# Tuning a nanobody against WalR, one residue at a time

The starting design was a 120-residue nanobody, modelled with all three of its binding loops (CDRs) against the bacterial transcriptional regulatory protein WalR.

Target sequence: MPQRILIAEDEESIVTSLEFLMRRDGFDTCTAADGREALERLADFHPDLVILDLMLPFKSGLEVCAEIRARPEWRGTRVLMLTARGGSSDEGLQAGADDYLTKPFATRELVARVRALLGLADRAALRPEAGP

Starting nanobody: QLQLQESGPGLVKPSETLSLTCTVSGGSVSDPFALWGWIRQPPGKGLEWIGHIHASGSTKYNPSLENRVTISVDTSKNQFSLKLSSVTAADTAVYYCAREDVLRKEIDHRGQGTLVTVSS

Co-folded model of the target and the binder:
């Protein structure tokens, strides 16, 4: 079965791009537009990895990450935090994220980090940036 | 090679709607990684961003213009368009269509531009 990725991001264009990118790379995806929805999807989608925006409505990405780490049933869930330019990567790691990526970012950098967190082989033939 | 070409009337009367189309070739308006946008340059002034649309239907507009702007996509013709309502002489400018990468936040393609004059 394909590994499951939850995309927790409130900017619709980014969500659509990430979902397309992850599905093209062979993952099953679900999305959440705010921190409360992200927690609901963690409970019913059972993601192997969450791509988690720091700046989410209702519950921030830091709050969501802290809740993930507080629950034994989500112990194995990997968290890739997306941070804004000028934000500190240490905030995500201090809240228990497994890795972080600063916006803006390249598609191949995102894919490589997702695969590394899931213990998957690096895809040496990742495409150039001429549009994913 | 991706190319963008603006088309539409060069003369628009005050209070009417300015309507421009951008034809995309060598790529698709349905590209999930693209933002399709419009920018303009009034005579003797700097560039002003008007807005953009994503294949998902998501739009974002310059707050100073948002009451008057509609950007839309026609996937069957591989085009996107600008409508700017209630124009005045202040809307006289060279209008450019552009592609911006969603994740990189960079304009990577732009048309040659088309002059639109608002005049009686």
């Amino acid at each position: 079965m394909p590994q499951r990725i939850l995309i927790a991001e409130d900017e619709e264009s980014i969500v659509t791009s990430l979902e397309f990118l992850m599905r093209r790379d062979g993952f099953d995806t679900c999305t959440a537009a705010d921190g409360r929805e992200a927690l609901e999807r963690l409970a019913d989608f059972h993601p192997d990895l969450v791509i988690l925006d720091l700046m989410l409505p209702f519950k921030s990405g830091l709050e969501v990450c802290a809740e993930i780490r507080a629950r034994p049933e989500w112990r194995g869930t990997r968290v890739l935090m997306l941070t804004a330019r000028g934000g500190s990567s240490d905030e995500g790691l201090q809240a228990g994220a497994d890795d972080y990526l600063t916006k803006p970012f390249a598609t191949r950098e995102l894919v490589a980090r997702v695969r590394a967190l899931l213990g998957l082989a690096d895809r040496a033939a990742l495409r150039p940036e001429a549009g994913p | 090679q991706l190319q963008l070409q603006e088309s539409g009337p060069g003369l628009v009367k005050p209070s009417e709607t300015l309507s421009l189309t951008c034809t995309v070739s060598g790529g698709s308006v349905s590209d999930p990684f693209a933002l399709w946008g419009w920018i303009r340059q009034p005579p003797g002034k700097g560039l002003e961003w008007i807005g953009h649309i994503h294949a998902s239907g998501s739009t974002k507009y310059n707050p100073s213009l948002e009451n008057r702007v509609t950007i839309s996509v026609d996937t069957s013709k591989n085009q996107f368009s600008l409508k700017l309502s209630s124009v005045t002489a202040a809307d006289t400018a060279v209008y450019y269509c552009a592609r911006e990468d969603v994740l990189r936040k960079e304009i990577d393609h732009r048309g040659q531009g088309t002059l639109v004059t608002v005049s009686s």

Residues are numbered sequentially along each chain, not by an antibody scheme. In CDR1, P32 and F33 lay against a helical patch around WalR's F20. In CDR2, H54, S56 and S58 followed the same helix past the target's E12, S13 and T16. CDR3 set V102 against WalR's S13 and I14, while L103, R104 and K105 met the target loop around F105, with K105 also forming a salt bridge to WalR's E11.

Every structure here, and every gain, loss or tie, was computed rather than measured.

## Round 1: F33W

Changing F33 in CDR1 to tryptophan made predicted binding much stronger. The phenylalanine had touched WalR's S17, F20, L21, T107 and P132. Tryptophan kept S17 and L21, reached L18 and F105, and hydrogen-bonded to T107. Its larger ring, which carries an NH, probably suited this greasy patch with polar edges.

The whole nanobody also shifted. Among other adjustments, its H54 gained a hydrogen bond to the target's S17, and its L103 lost a backbone hydrogen bond to F105. F33W entered the parent sequence, the best design so far.

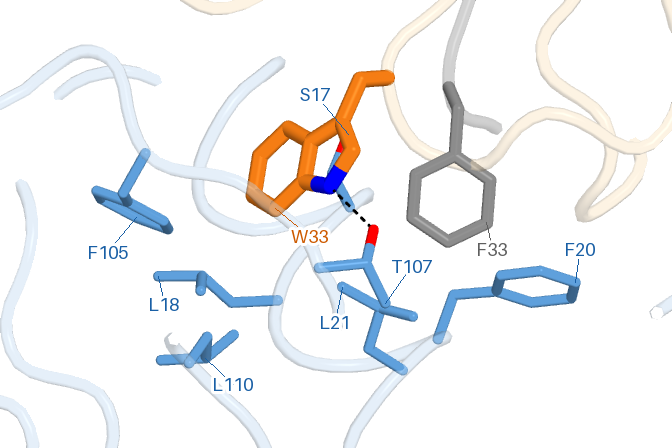
F33W, with the old side chain in gray, the new one in orange and WalR residues, including L18, L21, F105 and T107, in blue. These views use one predicted model apiece and draw its polar contacts as dashes; the discussion ignores those that don't recur across predictions.

## Round 2: L35N

L35N, in CDR1, scored below the parent sequence and was dropped. Both leucine and asparagine only grazed WalR's S13, so the contacts did not explain the decline.

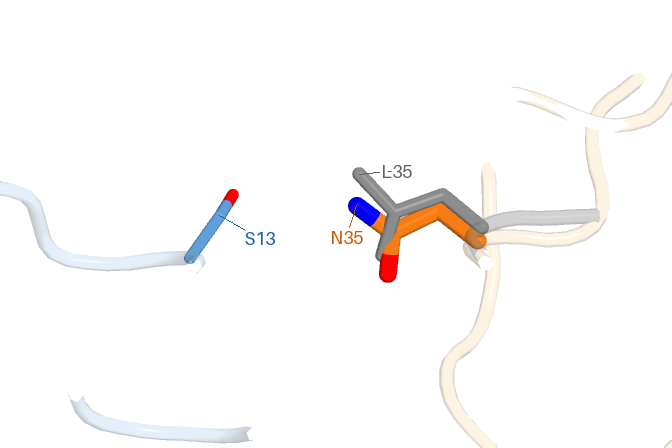
L35N beside WalR's S13.

## Round 3: R104W

With R104W in CDR3, the nanobody was expected to be a much weaker binder. Arginine had rested against the target's P104, but the tryptophan variant could not be placed reliably on WalR. A rigid, bulky ring may have been harder to accommodate than a flexible, charged chain. R104 stayed.

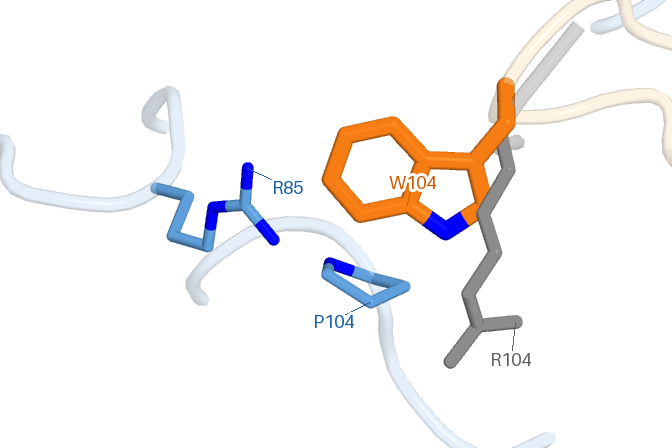
R104W with WalR's R85 and P104.

## Round 4: V102H

The CDR3 change V102H was expected to hurt badly. Valine had fitted against WalR's S13 and I14, whereas histidine left no dependable model of the complex. Perhaps the site had too little room for the ring. Valine was retained.

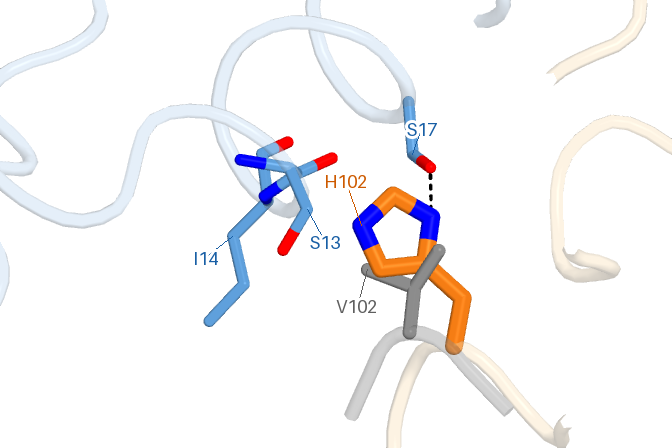
V102H near the target's S13, I14 and S17.

## Round 5: P32N

Replacing P32 in CDR1 with asparagine weakened the modelled interaction sharply. Proline had touched WalR's F20 and L21 while its backbone hydrogen-bonded to S17. The variant's position was too uncertain to interpret, but losing proline's rigidity and nonpolar surface was a plausible cause. The change was discarded.

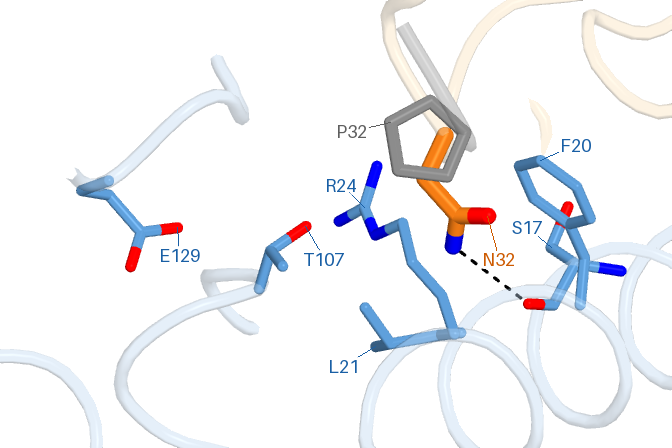
P32N amid WalR residues including S17, F20 and L21.

## Round 6: H54F

In CDR2, H54F scored far below the parent sequence. Histidine had contacted the target's T16 and F20 and hydrogen-bonded to S17. Phenylalanine touched S13 and T16, and the nanobody's neighboring A55 lost contact with F20. A ring without nitrogen cannot make that hydrogen bond, which likely contributed to the drop. H54 remained.

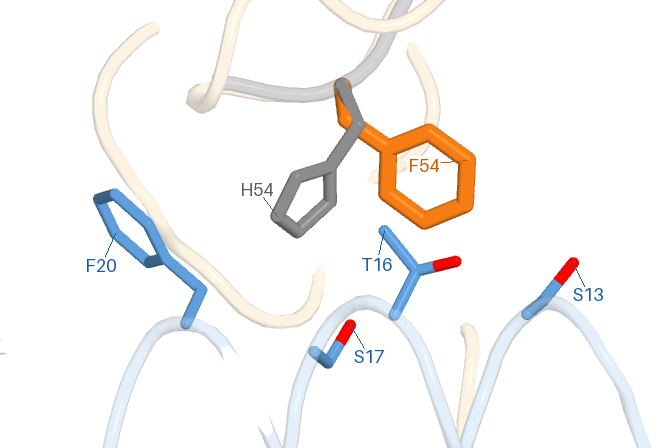
H54F alongside WalR's S13, T16, S17 and F20.

## Round 7: S56L

Predicted binding was about the same after S56L in CDR2. Leucine kept serine's contact with WalR's F20 and added T16, but the nanobody's H54 and A55 both came away from F20. The gain and losses may have cancelled, and the parent sequence kept its serine.

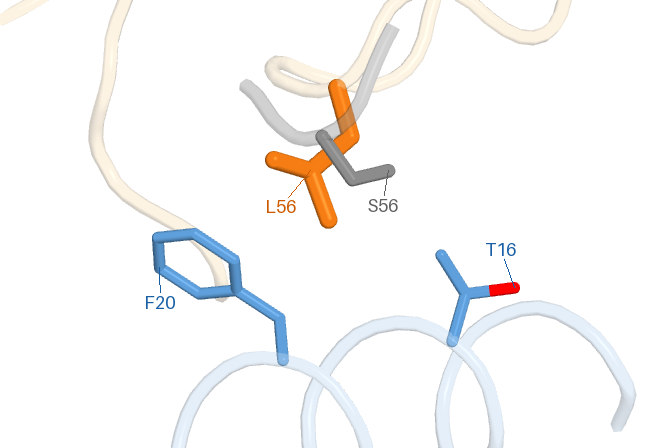
S56L with the target's T16 and F20.

## Round 8: V102M

V102M made predicted binding far weaker and was set aside. Where valine had met WalR's S13 and I14, methionine gave no trustworthy arrangement. Together with the histidine result, this suggested that a compact shape mattered and that being hydrophobic was not enough.

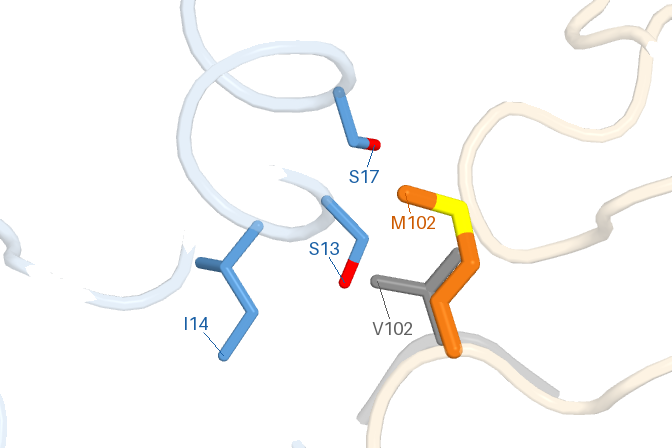
V102M next to WalR's S13, I14 and S17.

## Round 9: R104E

Reversing a CDR3 charge with R104E was expected to hurt. Glutamate traded arginine's contact with the target's P104 for a salt bridge to R85, and the nanobody's L103 lost touch with WalR's F105. The new charge pair apparently did not repay the lost packing, so arginine was kept.

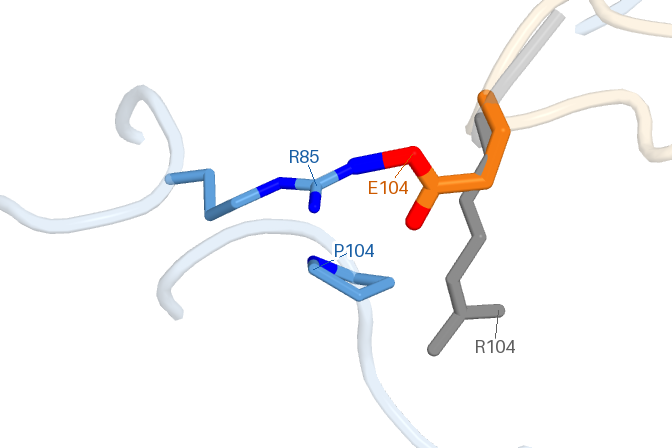
R104E with the target's R85 and P104.

## Round 10: A55L

The modelled interaction got stronger with A55L in CDR2. Both alanine and leucine lay against WalR's F20, so no new partner accounted for the gain. The larger nonpolar side chain may simply have covered more of the aromatic ring. A55L joined F33W in the parent sequence.

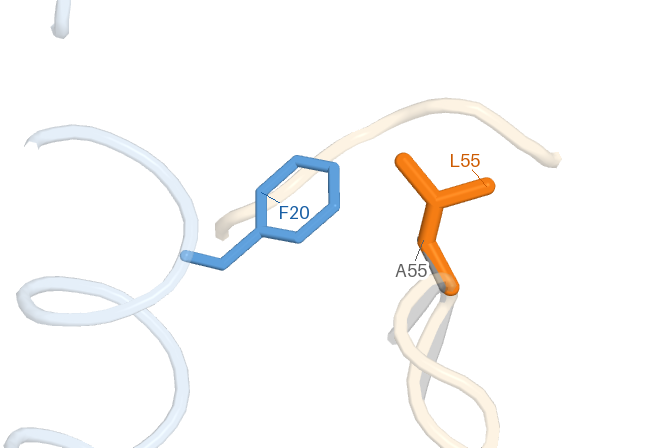
A55L beside WalR's F20.

## Round 11: L103F

L103F, in CDR3, was expected to help and was carried forward. Phenylalanine preserved leucine's contacts with WalR's I14, P104 and F105 and added the target's K103. Nearby, the nanobody's W33 exchanged L18 for L110 on WalR, and its R104 left the target's P104. The broad, flat ring probably fitted this loop well enough to outweigh the losses.

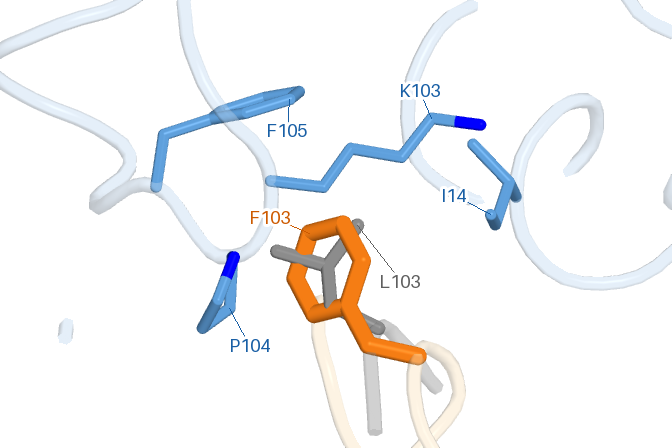
L103F among WalR's I14, K103, P104 and F105.

## Round 12: P32F

P32F scored far below the updated parent sequence. Phenylalanine retained the backbone hydrogen bond to WalR's S17 and the contacts with F20 and L21, and even reached R24 and T107. However, the nanobody's W33 lost the target's L110. With both a polar and an aromatic replacement faring poorly, proline's hold on loop shape seemed more valuable than extra contacts. P32 stayed.

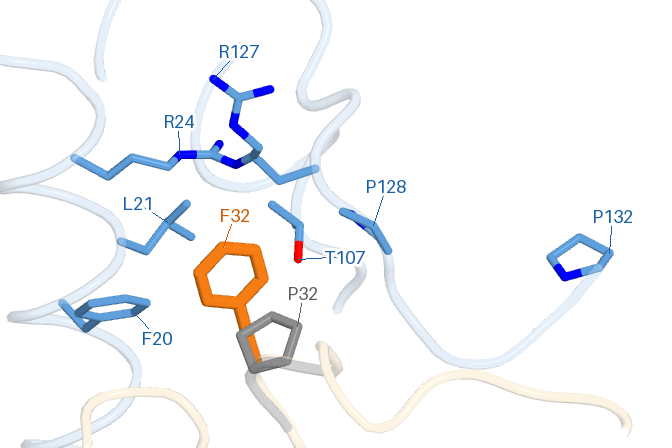
P32F with target residues including F20, L21, R24 and T107.

## Round 13: K105Y

The design carrying K105Y in CDR3 was expected to be a weaker binder. Tyrosine still lay against WalR's E11, but offered a hydrogen bond in place of lysine's salt bridge. A neutral hydroxyl was probably a poorer partner for the glutamate than a positive charge. Lysine was retained.

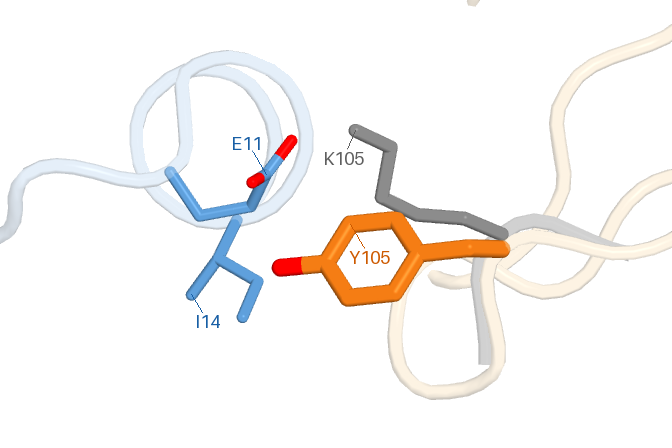
K105Y near WalR's E11 and I14.

## Round 14: H54F

Tried again with L55 and F103 in place, H54F made the modelled interaction much weaker. Phenylalanine touched WalR's S13, T16 and S17, but lacked histidine's hydrogen bond to S17 and its contact with F20. The nanobody's W33 and S56 also lost the target's L110 and F20, respectively. As in round 6, the polar ring appeared to matter, and histidine stayed.

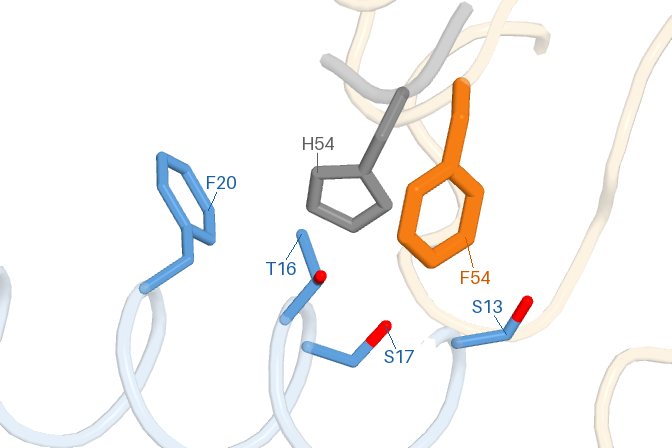
H54F with the target's S13, T16, S17 and F20.

## Round 15: V102Y

Predicted binding was much weaker with V102Y, which was not adopted. Valine touched only WalR's S13 in this parent sequence, yet tyrosine yielded no reliable placement. Like histidine and methionine, it may have been too large for the site.

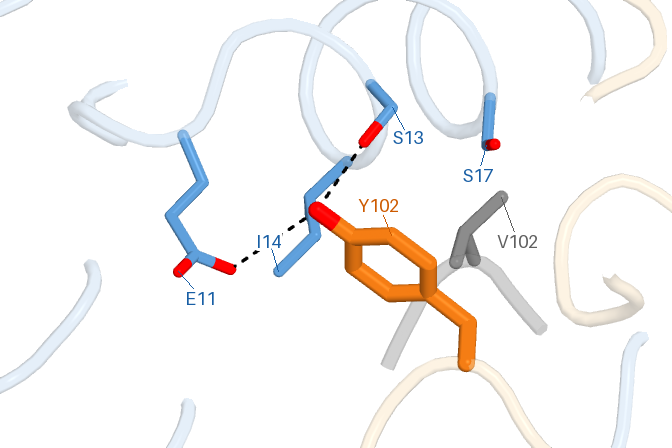
V102Y near WalR's E11, S13, I14 and S17.

## The final design

The best design came from round 11 and combined F33W, A55L and L103F. It scored far above the starting nanobody, and its interface was predicted with confidence. That interface also included a salt bridge from K60 in CDR2 to WalR's E12.

Final nanobody: QLQLQESGPGLVKPSETLSLTCTVSGGSVSDPWALWGWIRQPPGKGLEWIGHIHLSGSTKYNPSLENRVTISVDTSKNQFSLKLSSVTAADTAVYYCAREDVFRKEIDHRGQGTLVTVSS

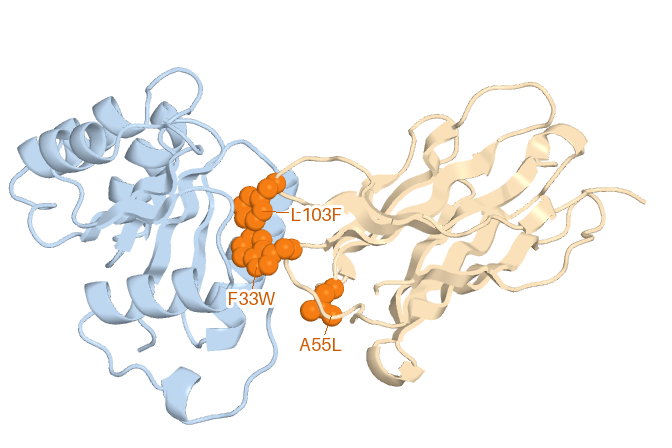
The final complex, with WalR in pale blue, the nanobody in pale orange and the side chains changed by F33W, A55L and L103F as orange spheres.

## What WalR wants from a binder

The predictions favored generous hydrophobic side chains at three nanobody positions: tryptophan at 33, against WalR's L21, F105 and L110 and hydrogen-bonded to T107; leucine at 55, on the target's F20; and phenylalanine at 103, between WalR's I14 and its K103–F105 loop. They also favored keeping histidine at 54 to hydrogen-bond with the target's S17, and positively charged lysine at 105 to pair with its E11.

Elsewhere in the nanobody, the models preferred rigid proline at 32, compact valine at 102, leucine over asparagine at 35, and arginine over tryptophan or glutamate at 104. Leucine at 56 offered no advantage. Above all, the predictions argued against enlarging position 102, replacing the proline, or giving up a well-matched polar interaction for an aromatic ring's extra bulk.